# Editing a minibinder against a bacterial bAvd-like protein

The binder covered a largely helical surface of a bacterial bAvd-like domain-containing protein, where exposed nonpolar side chains lay among charged and polar ones. All structures and binding changes described here came from computational prediction, with nothing measured at the bench.

Target: MSTNTTNPQAAIHHKCRELILLLNVNLNHFPRHEKYGLCQEIRQAVYDVLAGIVECQKRYHNKTSLSKLDVRHEQLRTFVNLAFELGYFEFEHHKRARSAAESLRRYTAVSVLINELGAMIGGWIRSLRASPQAE

Starting binder, 73 residues: MTREEARKLARKLNRAADSFGAGPRTKDPEDIDEAIEELKQVKKTLEKYDVGSESIDRRIDSLIEMLEEYAKQ

Computed backbone of the complex, before any changes:
């Protein structure tokens, strides 16, 4: 099987898609009163991150687009952290009762993906600071 | 595991994440080393409470590797 580790732009896109899939699984279990509240905000934020990645990949001069992507990523991280603080990752699923341990497991799986994206975005921004053509 | 213990670990994971950006989140090498140690402690604590998984451990290791690479730049 061929490796994909040498294509950073494909890696960031793939990571974001992976995050979207996992977030949607968890968001389906959040309280119904958040359907058009925090759940909608999180879905919008992560889709904005995906769209931002595409924009950064397509623009000839992408310094401004990368700065916007960084902000969208931070907004996503903020909303997901709020969901954890509000207890929304603590739900019953597959006969597993509500517990702080399950809540933390679910949040941690999401959070590490968000943080991997953050590292990729940060690395992308740092690479542009070494390039005189970046904006 | 209590909710407060879970919140403390989540905050530790988030503090380590602040070391990744290049803009306002850019950190000096000492902060990067501290982030690496915090991530190692997160792994240890997750294992202690039987909350971790192979997938979570692999992803935390990936974050540590990214930070180690940043420290070389």
């Amino acid at each position: 099987m061929s490796t994909n580790t040498t294509n950073p732009q494909a890696a960031i896109h793939h990571k974001c898609r992976e995050l979207i899939l996992l977030l949607n699984v968890n968001l389906n279990h959040f309280p119904r009163h958040e359907k058009y509240g925090l759940c909608q905000e999180i879905r919008q934020a992560v889709y904005d991150v995906l769209a931002g990645i595409v924009e950064c990949q397509k623009r000839y001069h992408n310094k401004t687009s990368l700065s916007k992507l960084d902000v969208r990523h931070e907004q996503l991280r903020t909303f997901v952290n709020l969901a954890f603080e509000l207890g929304y990752f603590e739900f019953e699923h597959h006969k597993r009762a509500r517990s702080a341990a399950e809540s933390l497991r679910r949040y941690t799986a999401v959070s590490v993906l968000i943080n991997e994206l953050g590292a990729m975005i940060g690395g992308w921004i740092r690479s542009l600071r070494a390039s005189p053509q970046a904006e | 595991m209590t909710r407060e213990e879970a919140r403390k670990l989540a905050r530790k994971l988030n503090r380590a994440a602040d070391s990744f950006g290049a803009g306002p989140r850019t950190k000096d090498p000492e902060d990067i080393d501290e982030a690496i140690e915090e991530l190692k402690q997160v792994k240890k604590t997750l294992e202690k409470y039987d909350v971790g998984s192979e997938s979570i451990d692999r992803r935390i290791d990936s974050l540590i590797e990214m930070l180690e690479e940043y420290a070389k730049q």

One target helix, running through Leu104, Thr108, Val112 and Ala119, formed the floor of the site, with Arg77, Phe84 and Glu90 along one side and Glu18 on the other. The binder laid its first and third helices against this surface. Each step edited the template, meaning the best design up to that point.

## 1. Leu13→Ser/Met66→Ile

This pair left predicted binding about the same. The binder's Leu13, in helix 1, had rested on target Val112, and Met66, in helix 3, on target Ala119. Serine made no lasting contact and isoleucine only grazed Ala119. New polar contacts from binder Arg7 and Arg11 to target Glu85 may have offset the lost packing. The starting design remained the template.

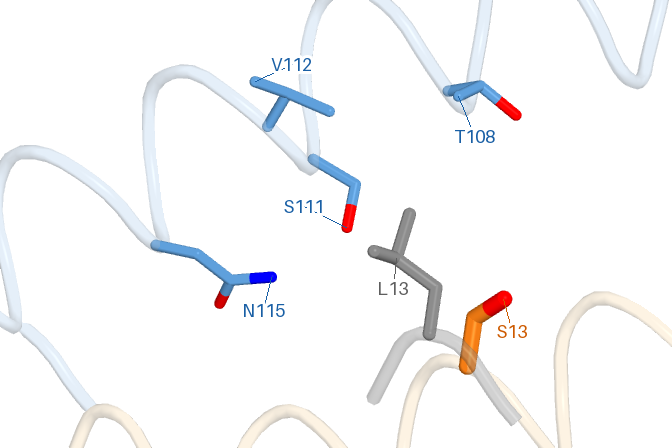
Leu13→Ser near target Thr108, Ser111, Val112 and Asn115, with the old side chain gray, the new one orange and target residues blue. Throughout, dashed lines are the polar contacts of just the one model drawn; the description keeps to bonds found in a majority of the models.

## 2. Arg25→Asn

Predicted binding was essentially unchanged. Neither side chain at this helix 1 position engaged the target consistently, so removing the charge presumably cost little in this pose. The edit was not kept.

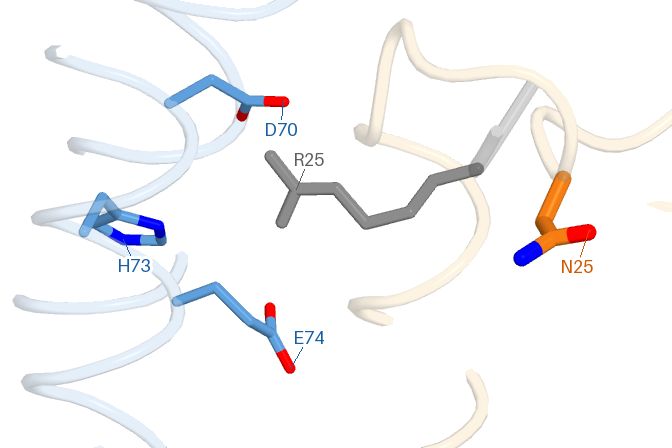
Arg25→Asn with target Asp70, His73 and Glu74.

## 3. Pro24→Thr

The threonine variant was predicted to bind more tightly. Proline, in helix 1, had made no stable contact, whereas threonine lay against target Gly122. Glycine leaves room for a close approach, and replacing proline also restores a backbone NH, so both fit and local geometry may have helped. The pose adjusted, with binder Phe20 reaching target Gly118 and binder Leu46 moving from target Leu104 to Thr108. This design became the template.

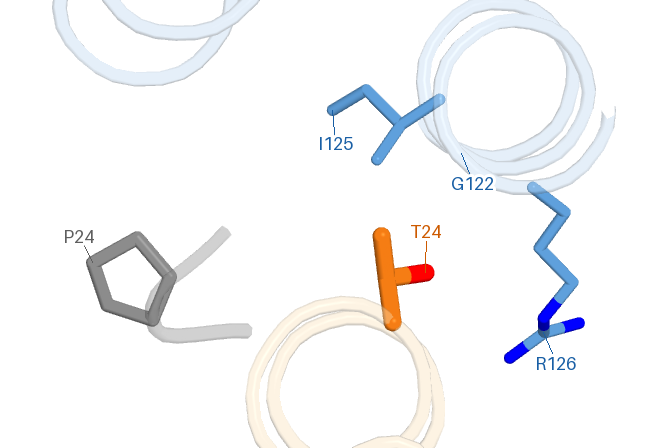
Pro24→Thr with target Gly122, Ile125 and Arg126, the old binder superimposed on the new pose.

## 4. Leu46→His/Tyr70→Ser

Together these edits were predicted to weaken binding greatly. Histidine at position 46, in helix 2, still touched target Thr108. In helix 3, however, the binder's Tyr70 had hydrogen-bonded to the backbone of target Ala119 and covered Ala119, Gly123 and Arg126, while serine only brushed Arg126. Either the lost ring or the polar replacement for leucine could have been responsible.

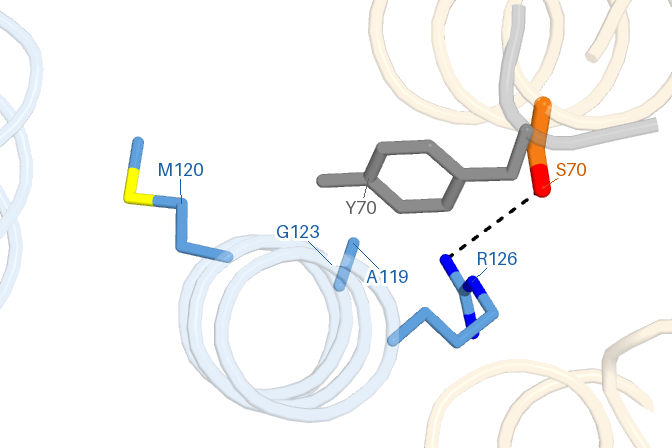
Tyr70→Ser with target Ala119, Met120, Gly123 and Arg126.

## 5. Val51→Tyr

This variant was predicted to bind more weakly. Valine, in the loop before helix 3, had nestled against target Ala101, Leu104 and Arg105, with a backbone hydrogen bond to Arg105. Tyrosine retained only Ala101, and neighboring binder Asp50 also lost its backbone bond to Arg105. A compact nonpolar side chain probably let the loop sit close enough to make those bonds.

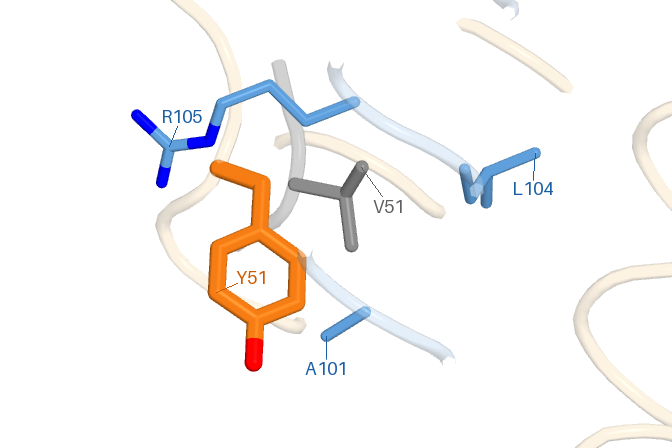
Val51→Tyr with target Ala101, Leu104 and Arg105.

## 6. Leu9→Tyr/Ala10→Tyr

The two tyrosines in helix 1 lowered predicted affinity. Alanine had touched target Phe84 and Tyr107, and Tyr10 kept both while adding hydrogen bonds to Glu85 and the Asn81 backbone. Meanwhile Tyr9 gave up most of leucine's contact with target Leu104, and binder Ala6 lost that partner too. Poorer coverage of Leu104 may have outweighed the new bonds, though the edits were not separated.

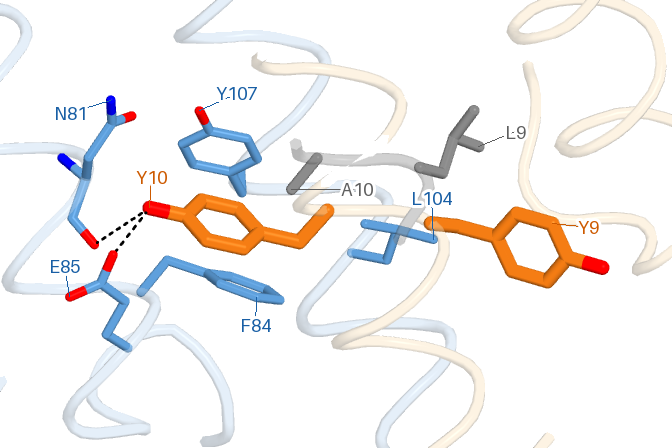
Leu9→Tyr/Ala10→Tyr with target Asn81, Phe84, Glu85, Leu104 and Tyr107.

## 7. Ala10→Leu

Leucine here was predicted to bind much more weakly. It met the same target rings as alanine, Phe84 and Tyr107, while distant contacts disappeared, including the salt bridge that binder Arg25 made with target Asp70 in this template. The helix may have shifted, but the local contacts did not explain so large a loss.

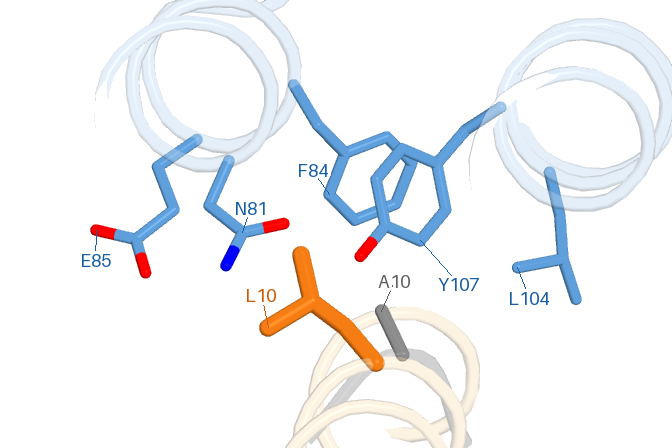
Ala10→Leu with target Asn81, Phe84, Glu85, Leu104 and Tyr107.

## 8. Leu46→Trp

Predicted affinity fell sharply. Tryptophan kept leucine's contact with target Thr108 and added Arg105, yet binder Ser62 lost its hydrogen bond to target Glu116, and the Arg25 salt bridge broke. Both had also vanished in the His46 design. A rigid ring here may have disturbed how the binder's helices sat together on the target.

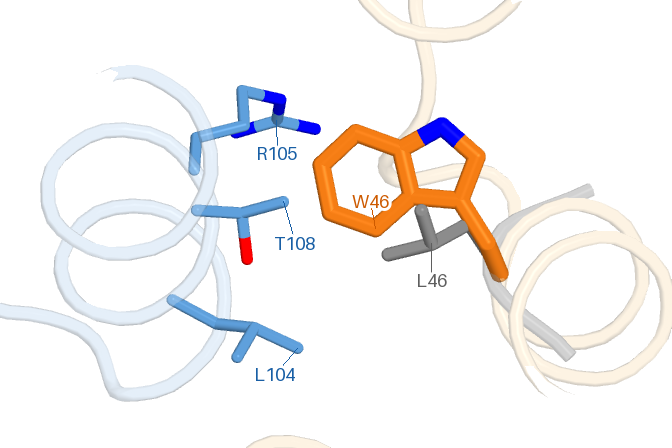
Leu46→Trp with target Leu104, Arg105 and Thr108.

## 9. Arg7→Glu/Leu63→Ser

The model predicted weaker binding for this combination. Position 7, in helix 1, only skimmed the target with either charge. Leu63, in helix 3, had leaned on target Asn115 and Glu116, which serine was too short to cover. That gap was a plausible cause, although placing an acid near target Glu85 could also have contributed.

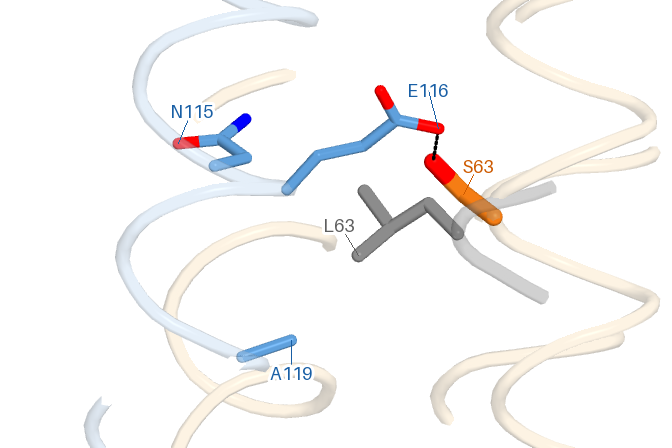
Leu63→Ser with target Asn115, Glu116 and Ala119.

## 10. Arg3→Tyr/Arg25→Thr

This design was expected to bind more weakly. Each edit removed a salt bridge from helix 1, Arg3's with target Glu90 and Arg25's with target Asp70. Tyrosine lay against target Glu90, Ser99 and Ala100, and threonine just reached target Arg129. Neutral contacts apparently could not replace the charge pairing, though each edit's share was unclear.

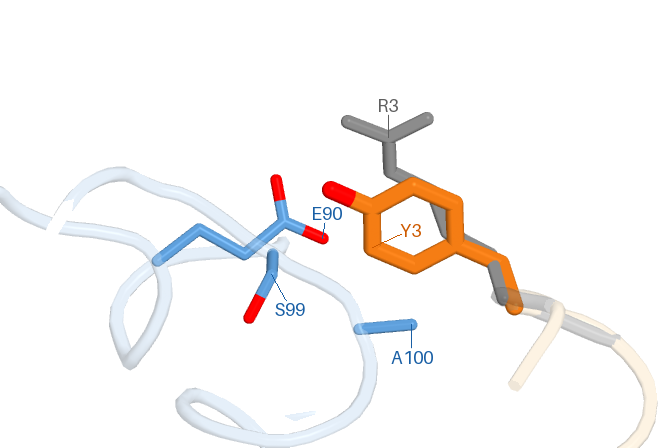
Arg3→Tyr with target Glu90, Ser99 and Ala100.

## 11. Val51→Glu/Ile60→Val

A large drop in predicted binding followed. Glutamate might have paired with target Arg105, but hardly touched it, and valine's packing and both loop backbone bonds were lost. In helix 3, shortening Ile60 loosened its contact with target Val112. The loop damage resembled step 5, again suggesting a need for a compact nonpolar residue, but Val60 may have added to the loss.

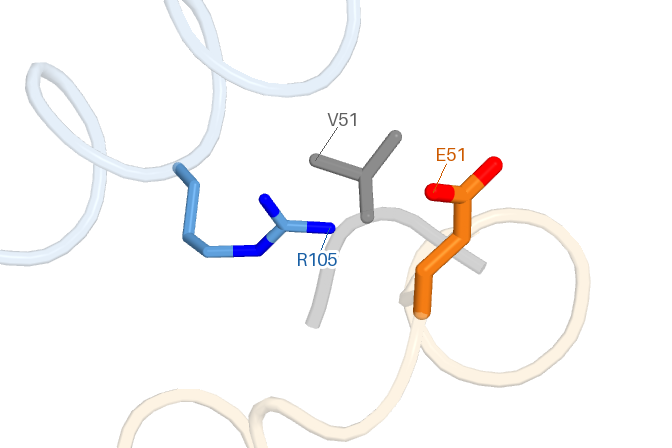
Val51→Glu with target Arg105, the old binder superimposed on the new pose.

## 12. Met1→Ala

Trimming the first residue weakened predicted binding. Methionine had stretched over target Ala101 and Leu104, whereas alanine made only glancing contact with Ala100 and Ala101. Binder Asp50 also lost its bond to target Arg105. Despite its terminal position, the long side chain seemed to help cover this nonpolar patch.

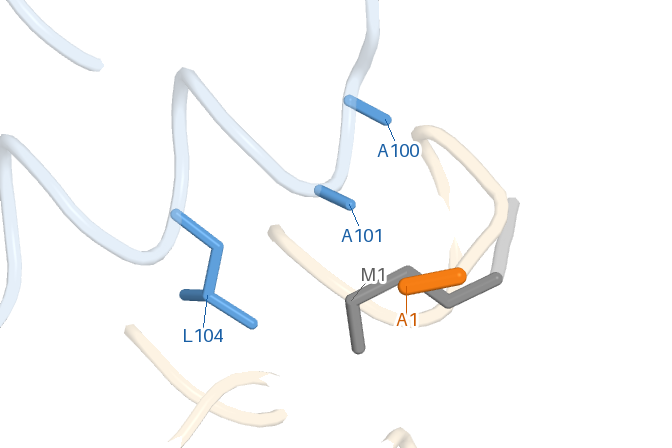
Met1→Ala with target Ala100, Ala101 and Leu104.

## 13. Gly52→Trp/Met66→Leu

These edits were predicted to make the binder hold more weakly. Leu66 kept methionine's contact with target Ala119 but dropped Glu116. Loop residue Gly52 had grazed target Arg105, and tryptophan found no regular partner, while binder Asp50 lost Arg105 and Val51 lost Leu104. Since Ile66 had been tolerated in step 1, a distorted loop seemed the likelier cause.

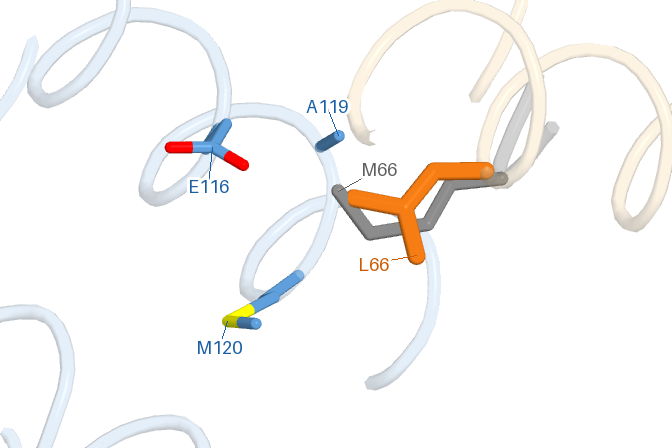
Met66→Leu with target Glu116, Ala119 and Met120.

## 14. Leu13→Thr/Lys27→Glu

The pair was predicted to bind more weakly. Leu13 had lightly touched the target from Tyr107 to Asn115, and threonine instead made a backbone hydrogen bond to Asn115. Loop residue Lys27 had brushed target Arg129, a contact glutamate lacked. The nearby Arg25 salt bridge was lost as well. With Ser13 tolerated earlier, these changes offered no clear explanation.

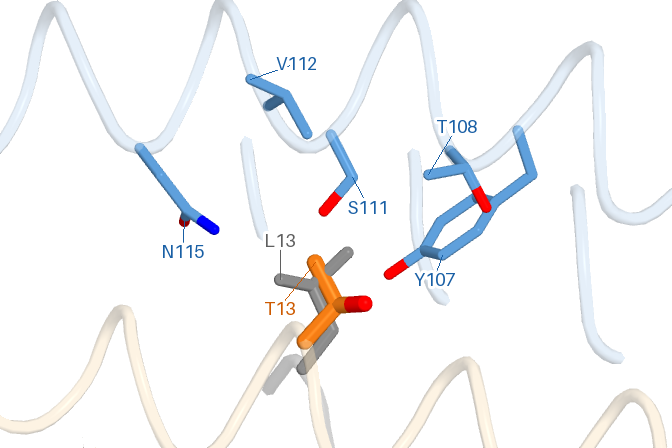
Leu13→Thr with target Tyr107, Thr108, Ser111, Val112 and Asn115.

## 15. Ala6→Ile

Isoleucine reduced predicted affinity. It extended alanine's contact with target Leu104 to Phe84 and Ala100, but binder Asp50 lost its backbone bond to target Arg105. The extra bulk beneath helix 1 may have propped the binder away from the surface.

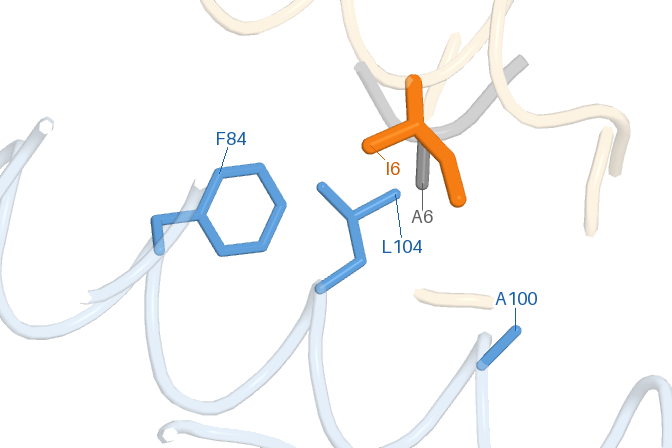
Ala6→Ile with target Phe84, Ala100 and Leu104.

## 16. Arg3→Leu

This single edit was predicted to weaken binding. Arginine had paired with target Glu90 and rested on Ala100, while leucine scarcely reached Ala100 and could form no salt bridge. Together with step 10, this suggested that the long, positive side chain mattered here.

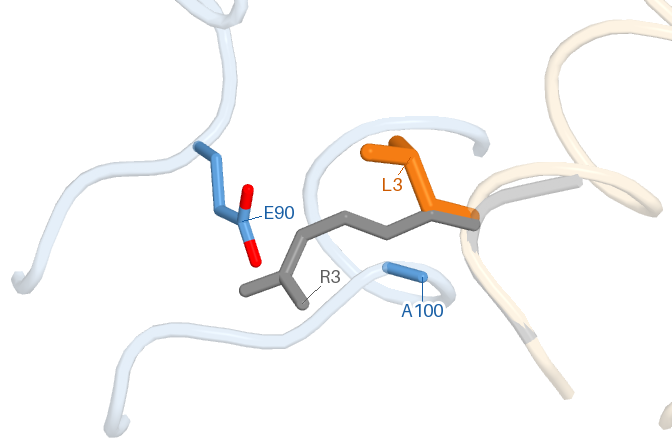
Arg3→Leu with target Glu90 and Ala100.

## 17. Ala10→Glu/Ala17→Leu

With these two helix 1 edits, the binder was predicted to bind more tightly. Ala17 had touched target Arg77, whereas leucine reached Ser111, Val112 and Asn115 on the central helix. Glu10 kept alanine's contacts with target Phe84 and Tyr107, despite approaching the like charge of Glu85. Binder Leu13 settled on Tyr107, and Asn14 gave up hydrogen bonds to target Arg77 and Asn81.

Leucine's broader packing was a plausible source of the gain, but neither edit was tested alone. Glu10 also showed that size alone could not explain step 7. Both edits joined Thr24 in the template.

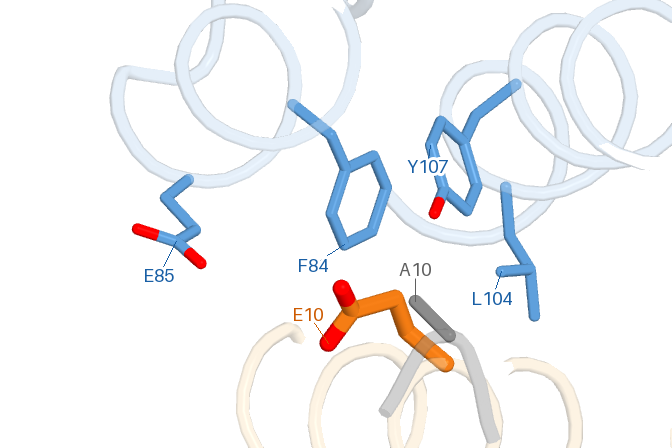
Ala10→Glu with target Phe84, Glu85, Leu104 and Tyr107.

## 18. Asp18→Tyr

Tyrosine was predicted to bind more weakly. The binder's Asp18, in helix 1, had formed a salt bridge with target Arg77, and the ring found no lasting contact in its place. Losing that charge pair probably accounted for the decline.

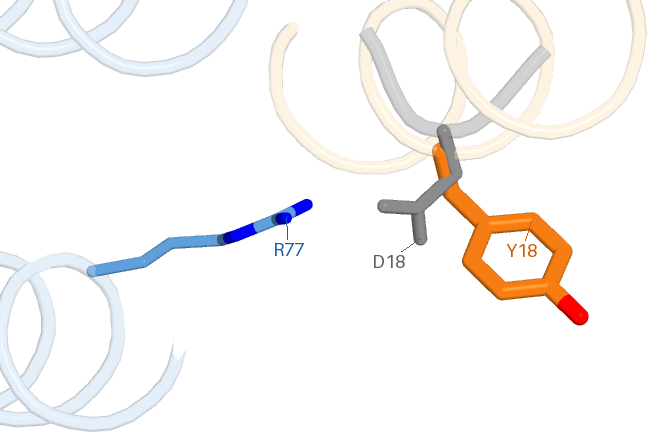
Asp18→Tyr with target Arg77.

## What the predictions favor on this target

The best design came from step 17 and carried Ala10→Glu/Ala17→Leu/Pro24→Thr. It was predicted to bind much more tightly than the starting binder, with a confidently modelled interface.

Final binder: MTREEARKLERKLNRALDSFGAGTRTKDPEDIDEAIEELKQVKKTLEKYDVGSESIDRRIDSLIEMLEEYAKQ

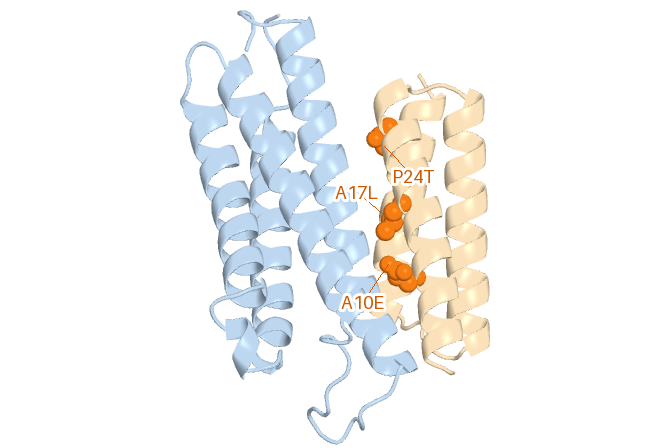
The whole final complex, with the target pale blue, the binder pale orange and side chains that differ from the start as orange spheres.

The predictions favored closely fitted nonpolar coverage of the target's central helix. Binder Met1, Ala6, Leu9 and Val51 surrounded target Leu104, with length preferred at position 1, a small residue at 6 and a compact one at 51. The loop at 50 and 51 also made backbone bonds to target Arg105, which were often lost in designs predicted to bind more weakly. Farther along, binder Leu17 and Leu63 covered target Val112, and threonine was preferred to proline at 24. Support for Leu9, Glu10, Leu17 and Leu63 came only from paired edits.

At the edges, the predictions favored complementary charges, with binder Arg3 facing target Glu90 and binder Asp18 facing target Arg77. Binder Arg59 and Ser62 also engaged target Glu18 and Glu116, respectively, though neither was edited.

They disfavored removing the charges at binder positions 3 and 18, placing leucine at 10, or adding bulk at 6, 46 and 51, even where a larger side chain touched more of the target.